The target is AmmeMemoRadiSam system protein A from Spartinivicinus.

Target sequence: MPSAELTLDDQHTLLKLARQVITAGCQKQALPEVNPAEYSSDLQETRSAFVTLTKQHLLRGCIGSLNPTRPLVLEVSHNAHASAFEDYRFPNLDSSELNQVKIEISILSPHQLINFIDEASLINQLKPFQDGVILQYKQHRGTFLPQVWEKLPKPTDFFQQLKQKANLPPDFWSEQIKCYTYQVFAFHEN

Starting sequence of the 64-residue minibinder: MKNWEVEIEEKEKKNGKVKLYAKVYDKDDPDKKPKYIFTVIADKSDKNRIEDAKEMALLLASQQ

This is the structural model for those sequences.
């Protein structure tokens, strides 16, 4: 299955846009107009994106959404502005800071449905330290981000705990379970 | 492995959304000050938002 990681051109496009947004905001100028139709199809997809600003290797602002409703290119534009000017832990980003600030973008890939024959075949497809995993069964839903593998490196333990997060017994199984994987990719300015 | 703990402070936002300030602490730090605070926007109706925000904060902290 191919990676859902963005092309280098798309990564550069998003970083450039984020930089243009915070620059315009610092200068009190009109923000770039973003028409998703003018961007690659991958940038038009609705995805979660977190925009992180660092200054001298220290956090300067970070905002993103767990439940995105906008095309990725719009999500990045909005969150770049919010991380610079709507993070009340910090003063609004000043133009004197622009050349000291580094932009990092973290995005979640589209979900991929796991096809399985039985529970073992499902668990065997999980890739520790790589996959985020979504479990759905009727009204029961649970998600683990990839960071959880650090605490639960064995796929059987991981899946049992994911069931509990979804309010299911750890030994529960049904062929009606739906399970999806995704990844989180991050990229930053040079 | 970092010995992180995450606490969430939730503030209401417009249109059925909340801001979740995810405060990441180093349990070994005697000052008990958050090392990182990330802002996570979520739907108020998302029953998993607190746990998901904690997981996101740990991932973001690992990238620092």
């Amino acid at each position: 299955m191919p990676s859902a990681e963005l092309t280098l051109d798309d990564q550069h496009t998003l970083l450039k846009l984020a930089r243009q947004v915070i620059t315009a905001g610092c200068q009190k100028q009109a923000l770039p107009e973003v028409n998703p139709a003018e961007y690659s199809s991958d940038l038009q997809e609705t995805r979660s994106a977190f925009v992180t600003l660092t200054k001298q290797h220290l956090l300067r602002g970070c905002i993103g959404s767990l439940n995105p409703t906008r095309p990725l290119v719009l999500e990045v534009s909005h969150n770049a502005h919010a991380s610079a000017f709507e993070d009340y832990r910090f003063p609004n980003l000043d133009s004197s800071e622009l050349n000291q600030v580094k932009i990092e973008i973290s995005i979640l890939s589209p979900h991929q449905l796991i096809n399985f024959i039985d529970e073992a075949s499902l668990i065997n497809q999980l890739k520790p330290f790589q996959d985020g995993v979504i479990l759905q069964y009727k009204q029961h839903r649970g998600t683990f981000l990839p960071q959880v593998w650090e605490k639960l490196p064995k796929p059987t333990d991981f899946f049992q705990q994911l069931k509990q997060k979804a309010n299911l017994p750890p030994d529960f199984w049904s062929e009606q379970i739906k399970c999806y994987t995704y990844q989180v990719f991050a990229f930053h300015e040079n | 492995m970092k010995n992180w703990e995450v606490e969430i402070e939730e503030k209401e936002k417009k249109n059925g959304k909340v801001k979740l300030y995810a405060k990441v602490y180093d349990k070994d730090d005697p000052d008990k000050k958050p090392k990182y605070i990330f802002t996570v926007i979520a739907d108020k109706s998302d029953k998993n938002r607190i746990e998901d925000a904690k997981e996101m904060a740990l991932l973001l902290a690992s990238q620092q």

All structures and binding effects described here are computed; none comes from an experiment.

## Mutant V40H

Val40, on the binder's third strand, rests against target Phe50 and Leu66. V40H is predicted to weaken binding severely. The mutant cannot be placed on the target with confidence, so its contacts are unknown. A larger, polar imidazole probably fits poorly between these two hydrophobic side chains. The parent sequence keeps valine.

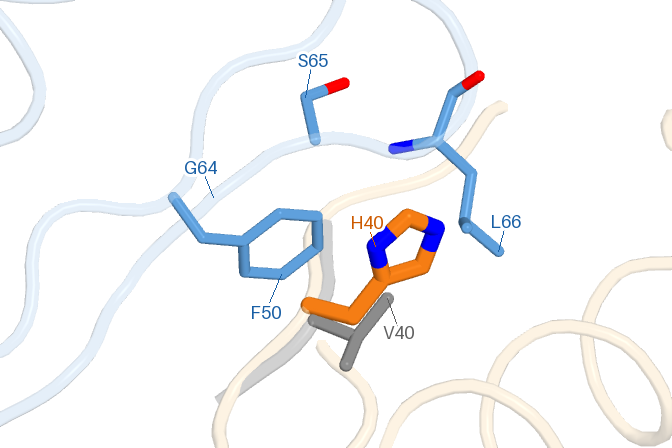
V40H overlaid on the parent's pose near target Phe50, Gly64, Ser65 and Leu66, with the old side chain gray, the new one orange and target residues blue. The close-ups each come from a single predicted structure, whose polar contacts are dashed; the text follows the consensus of the predictions, so the two can differ.

## Mutant K17T

Lys17, on the binder's second strand, only grazes target Asn67. The K17T variant is expected to bind about as well as the parent sequence. Threonine makes no lasting contact with the target, which suggests that the lysine's glancing touch is worth little. The mutation is not carried forward.

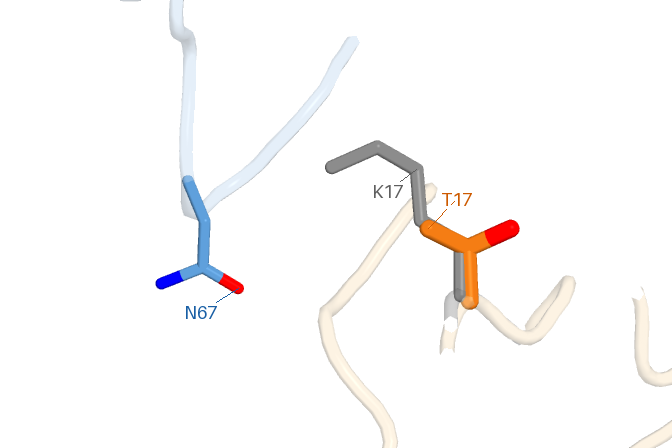
K17T beside target Asn67.

## Mutant K23D

Binder Lys23, also on the second strand, has no consistent partner on the target. If K23D is introduced, binding is expected to improve. Asp23 forms a salt bridge with target Arg89, so the charge reversal plausibly replaces repulsion with attraction. Nearby, binder Glu9 gains a hydrogen bond to target Tyr88, binder Ile37 reaches target Phe90, and the backbone of binder Phe38 bonds to Arg89, although a few contacts farther away are lost. K23D becomes part of the parent sequence.

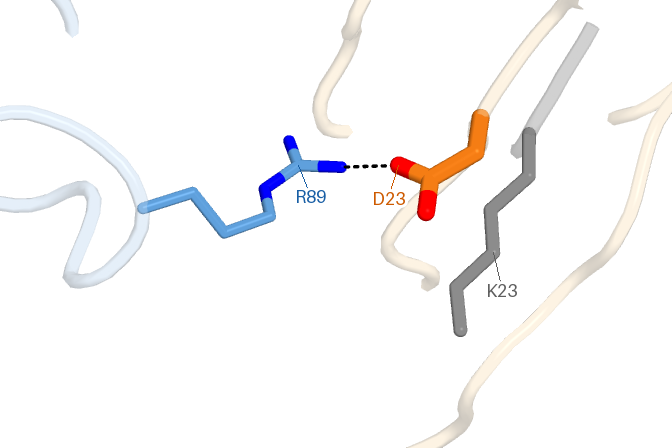
K23D beside target Arg89.

## Mutant F38W

Phe38, on the binder's third strand, lies against target Leu59 and Cys62 while its backbone hydrogen-bonds to target Arg89. In the presence of F38W, modelled binding appears diminished. Tryptophan keeps the backbone bond and the Cys62 contact but trades target Leu59 for Thr52, and the binder's own Leu59 loses touch with target Pro146. The site seems sensitive to shape, with the larger ring sitting less well. Phenylalanine stays.

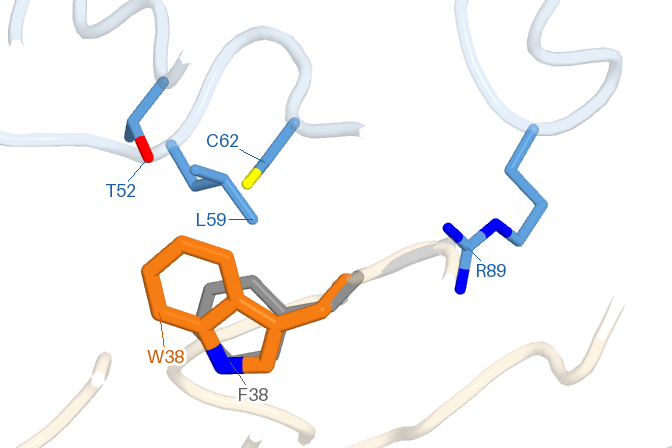
F38W with target Thr52, Leu59, Cys62 and Arg89.

## Mutant L59N

The binder's Leu59, in its helix, contacts target Pro146, Gln147 and Val184. The predicted effect of L59N on affinity is strongly detrimental. Asparagine hydrogen-bonds to Gln147 and touches target Leu145, but gives up Pro146 and Val184. The salt bridge from binder Asp52 to target Lys165 also disappears. A small polar amide probably cannot make up for the lost nonpolar coverage, and the mutation is discarded.

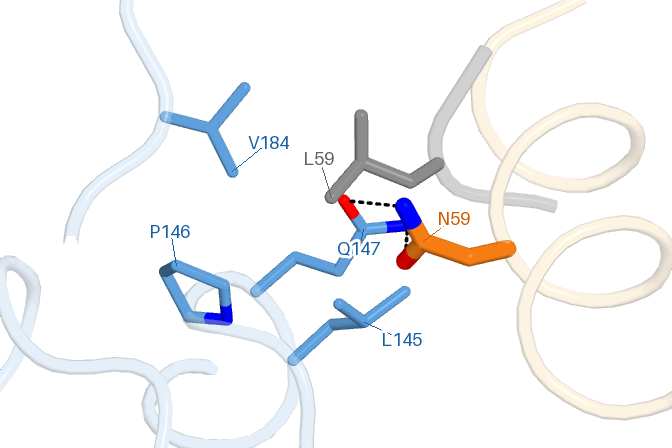
L59N with target Leu145, Pro146, Gln147 and Val184.

## Mutant D43Y

Asp43, on the binder's third strand, leans against target Asn67 and hydrogen-bonds to it through the backbone. The D43Y variant's computed affinity is on par with that of the parent sequence. Tyrosine preserves both interactions, though a backbone bond from binder Ile41 to target Ser65 is lost. Because position 43 makes its hydrogen bond with the main chain, the side chain may matter little. Aspartate is retained.

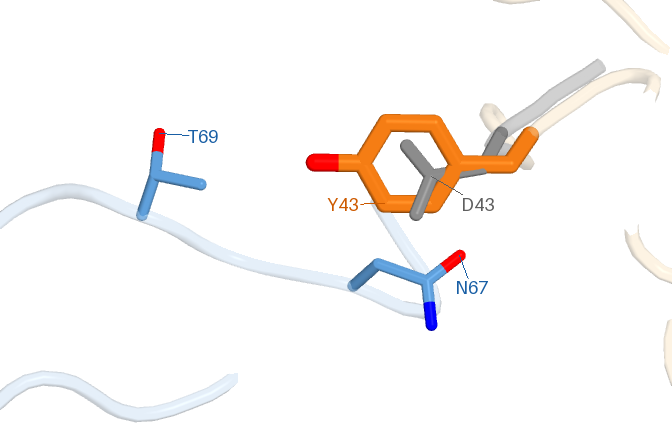
D43Y near target Asn67 and Thr69.

## Mutant E55L

Glu55, in the binder's helix, forms a salt bridge with target Lys165, hydrogen-bonds to the backbone of target Leu145, and touches Leu145 and Val148. E55L leaves predicted binding essentially unchanged. Leucine settles against target Thr143 and Leu145, while binder residues 51, 52 and 55 all lose their hold on Lys165. Nonpolar packing and small gains elsewhere may offset the missing charge pairs. The parent sequence keeps glutamate.

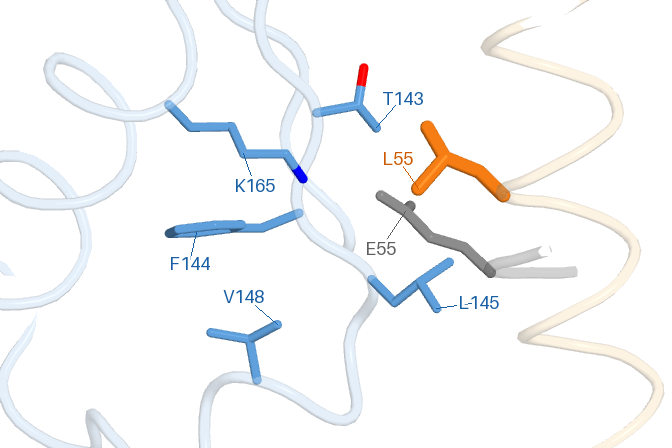
E55L with target Thr143, Phe144, Leu145, Val148 and Lys165.

## Mutant A22F

Ala22, on the binder's second strand, makes a backbone hydrogen bond to target Arg89. The A22F variant is expected to bind far less avidly than the parent sequence. That bond survives, but the ring finds no target partner, and binder Phe38 and Ile41 lose contact with target Leu59 and Gly64, respectively. The added bulk may crowd the binder's interior and shift the neighboring strand. Alanine stays.

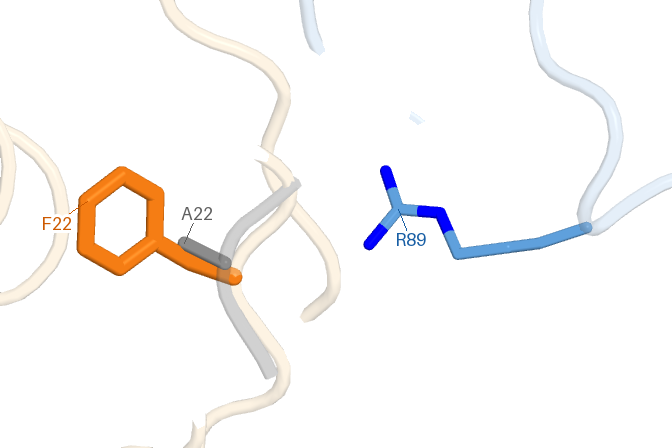
A22F beside target Arg89.

## Mutant L59Y

Binder Leu59 covers target Pro146, Gln147 and Val184 from the helix. With L59Y, the computed verdict for binding is improvement. Tyrosine keeps the Val184 contact and makes a backbone hydrogen bond to Gln147, even as binder Glu55, Ser62 and Gln63 each lose a hydrogen bond. These contacts do not fully explain the gain, but together with the asparagine result they suggest that the site favors a large side chain with ample nonpolar surface. L59Y joins K23D in the parent sequence.

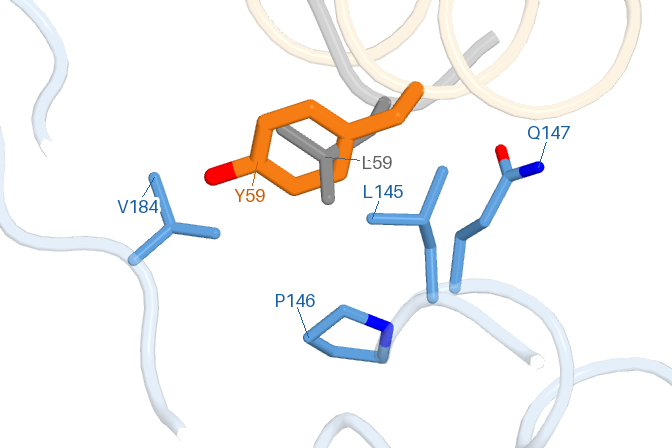
L59Y with target Leu145, Pro146, Gln147 and Val184.

## Mutant I41L

Ile41, on the binder's third strand, pairs backbone to backbone with target Gly64 and Leu66. It also touches target Ile63 and Ser65, with a further backbone bond to the latter. In the presence of I41L, predicted binding appears unaffected. Leucine loses the Ser65 bond but preserves the strand pairing and lies along Ile63, Gly64 and Ser65. Either isomer seems adequate while the main chains stay paired. Isoleucine remains.

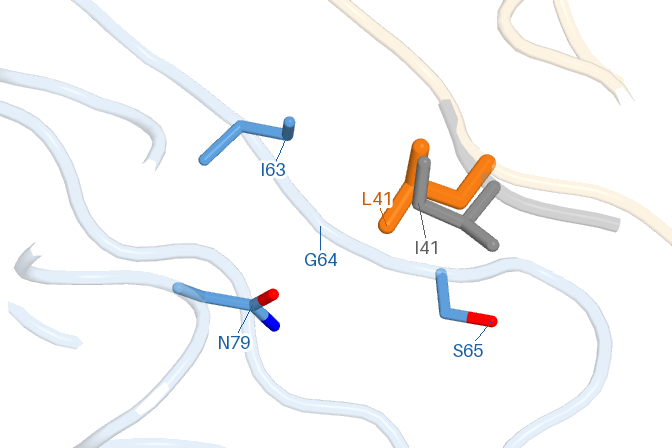
I41L with target Ile63, Gly64, Ser65 and Asn79.

## Mutant A53I

Ala53, in the binder's helix, just brushes target Leu66. The expected effect of A53I on affinity is severely detrimental. No reliable bound arrangement emerges, so any explanation is tentative. The branched side chain may lack room, pushing against Leu66 or disturbing how the helix sits on the binder's own strands. The mutation is dropped.

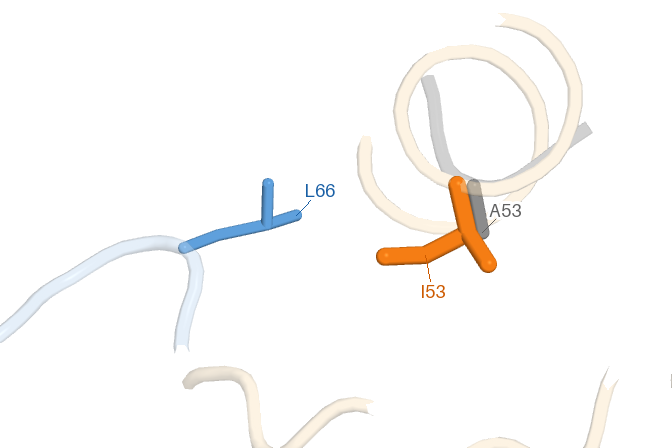
A53I beside target Leu66.

## Mutant D46S

Asp46, in the loop leading into the binder's helix, can hydrogen-bond to target Asn67. In silico, the D46S variant's affinity roughly matches that of the parent sequence. Serine has no regular target partner, and binder Ala42 slips away from target Leu66. The aspartate's bond comes and goes among other mutants, so it probably contributes little. The parent sequence is unchanged.

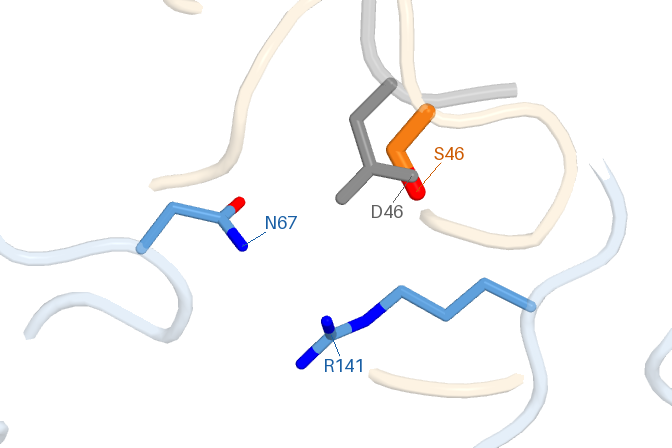
D46S near target Asn67 and Arg141.

## Mutant M56Y

Met56 extends from the binder's helix to target Phe50, Leu66 and Leu145. M56Y weakens binding in the prediction. Tyrosine loses all three contacts and meets target Leu108 instead, and the backbone bond from binder Ile41 to target Ser65 goes too. Flexible methionine can presumably mold itself to this hydrophobic patch in a way that a rigid ring cannot. Methionine is kept.

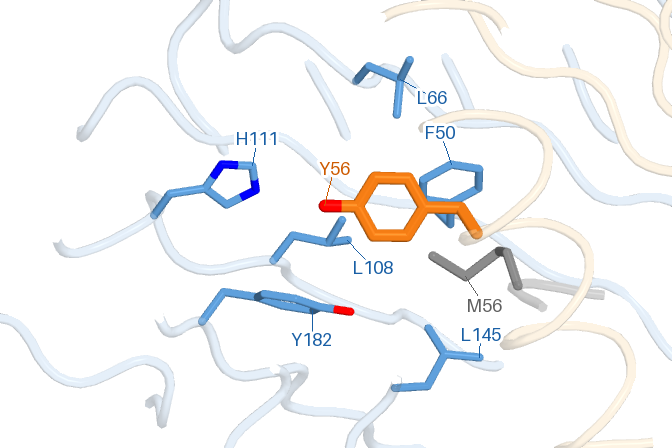
M56Y among target Phe50, Leu66, Leu108, His111, Leu145 and Tyr182.

## Mutant F38M

Binder Phe38 sets its ring against target Leu59 and Cys62, and its backbone bonds to target Arg89. The F38M variant is predicted to bind less avidly than the parent sequence. Methionine retains Cys62 and the backbone bond, but exchanges target Leu59 for Phe50. Both tryptophan and methionine lose that leucine, suggesting that hydrophobicity alone is insufficient and that the phenyl ring's shape matters. The parent sequence keeps Phe38.

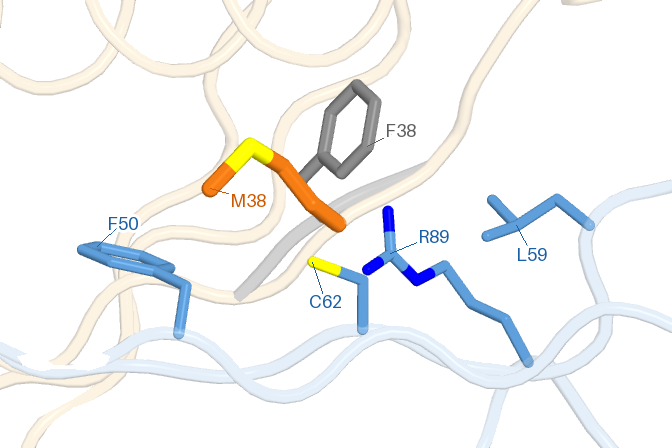
F38M with target Phe50, Leu59, Cys62 and Arg89.

## Mutant Y21S

Tyr21, on the binder's second strand, stacks against target Tyr88 and Arg89. If Y21S is introduced, the forecast for binding is major impairment. Serine hydrogen-bonds to Tyr88, but the ring's packing is gone, as are the bonds from binder Glu9 to Tyr88 and from the backbone of binder Ala22 to Arg89. The aromatic face probably supports this target loop and helps align the surrounding polar contacts. Tyrosine stays.

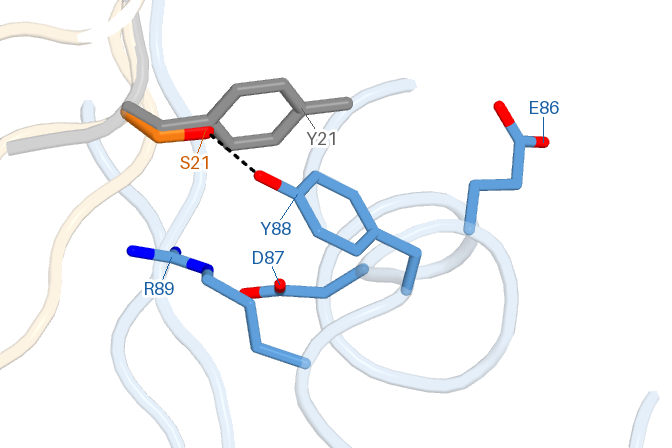
Y21S with target Glu86, Asp87, Tyr88 and Arg89.

## Mutant E51M

Glu51, in the binder's helix, touches target Lys165. With E51M in place, computed binding appears unaffected. Methionine does not engage the target in any sustained way, while binder Tyr21 picks up a contact with target Asp87. Losing the charge at no evident cost suggests that position 51 is peripheral. The mutation is not adopted.

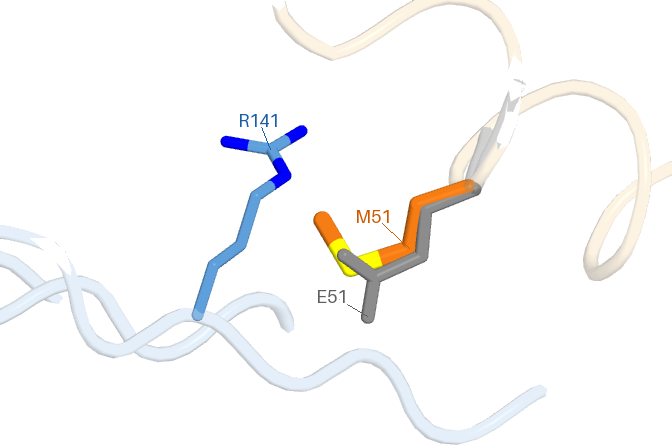
E51M near target Arg141, with the parent binder overlaid on the mutant's pose.

## Mutant N48W

Asn48, near the start of the binder's helix, hydrogen-bonds to the backbone of target Arg141. The predicted effect of N48W on affinity is beneficial. Tryptophan gives up that bond and lies against Arg141 instead. Binder Ser62 gains contact with target Gln147, while binder Ile41 loses its backbone bond to target Ser65. The broad indole probably buries more of the arginine and may add a cation–π attraction. N48W enters the parent sequence.

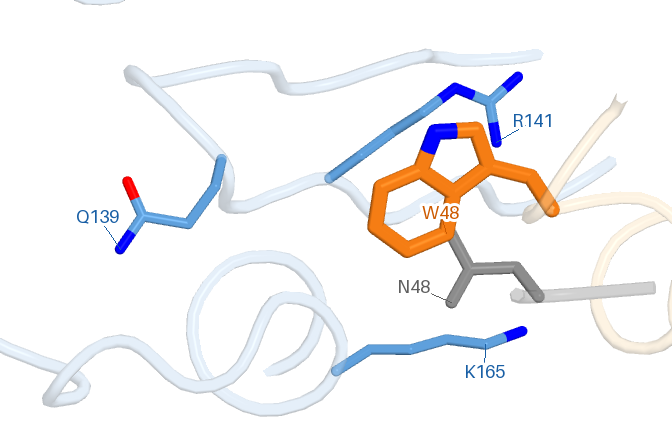
N48W near target Gln139, Arg141 and Lys165.

## Mutant I37P

Ile37, on the binder's third strand, nestles against target Arg89 and Phe90. In silico, the I37P variant's affinity falls far below that of the parent sequence. Proline keeps both contacts and adds target Leu59, so the contacts do not account for the decline. Proline lacks an amide hydrogen and restricts the backbone, which may distort the strand that pairs with the target. Isoleucine is retained.

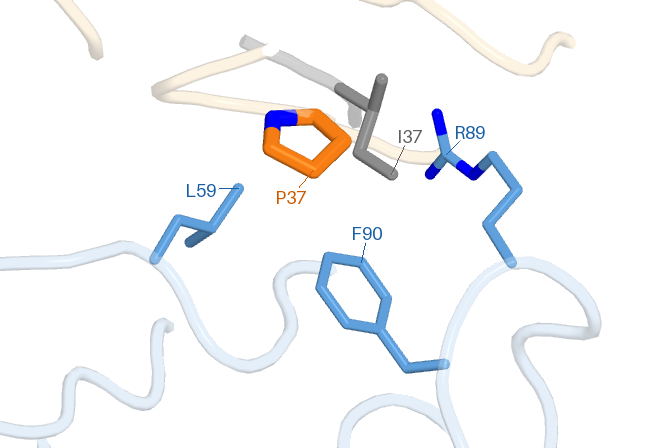
I37P with target Leu59, Arg89 and Phe90.

## What the predictions favor

The best design is K23D/N48W/L59Y. It is predicted to bind far better than the starting design, with a confidently modelled interface.

Final sequence: MKNWEVEIEEKEKKNGKVKLYADVYDKDDPDKKPKYIFTVIADKSDKWRIEDAKEMALYLASQQ

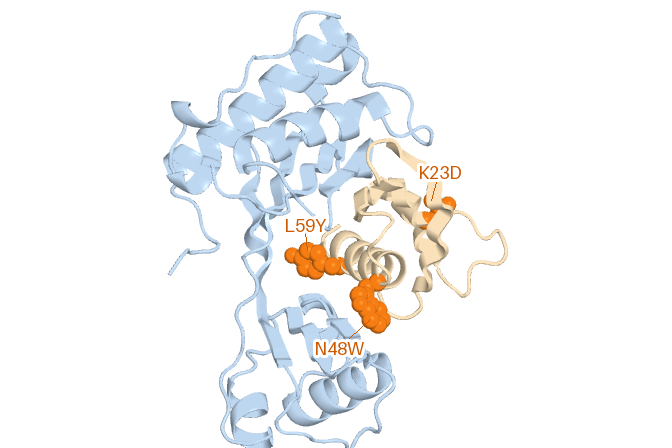
The final complex, with the target pale blue, the binder pale orange and the side chains that differ from the start as orange spheres.

The predictions favor a binder strand whose backbone, at Thr39 and Ile41, pairs with target Cys62, Gly64 and Leu66. Around it, the target's hydrophobic surface calls for closely fitted side chains: phenylalanine at binder position 38, compact valine at 40 and flexible methionine at 56.

The target's Tyr88–Arg89 loop is best served by an aromatic ring at binder position 21 and a negative charge at 23. Along the binder's helix, large aromatics are favored at 48, against target Arg141, and at 59, where the final tyrosine covers target Leu145, Pro146, Gln147 and Val184. Binder positions 17, 41, 43, 46, 51 and 55 tolerate the substitutions tried, with no predicted gain.

The changes to avoid are added bulk at the binder's Ala22 and Ala53, histidine at 40, proline at 37, and departures from the well-fitting shapes at 38 and 56. Small polar residues at 21 and 59 are also disfavored: each makes a new hydrogen bond, yet predicted binding falls sharply when the broader packing is lost.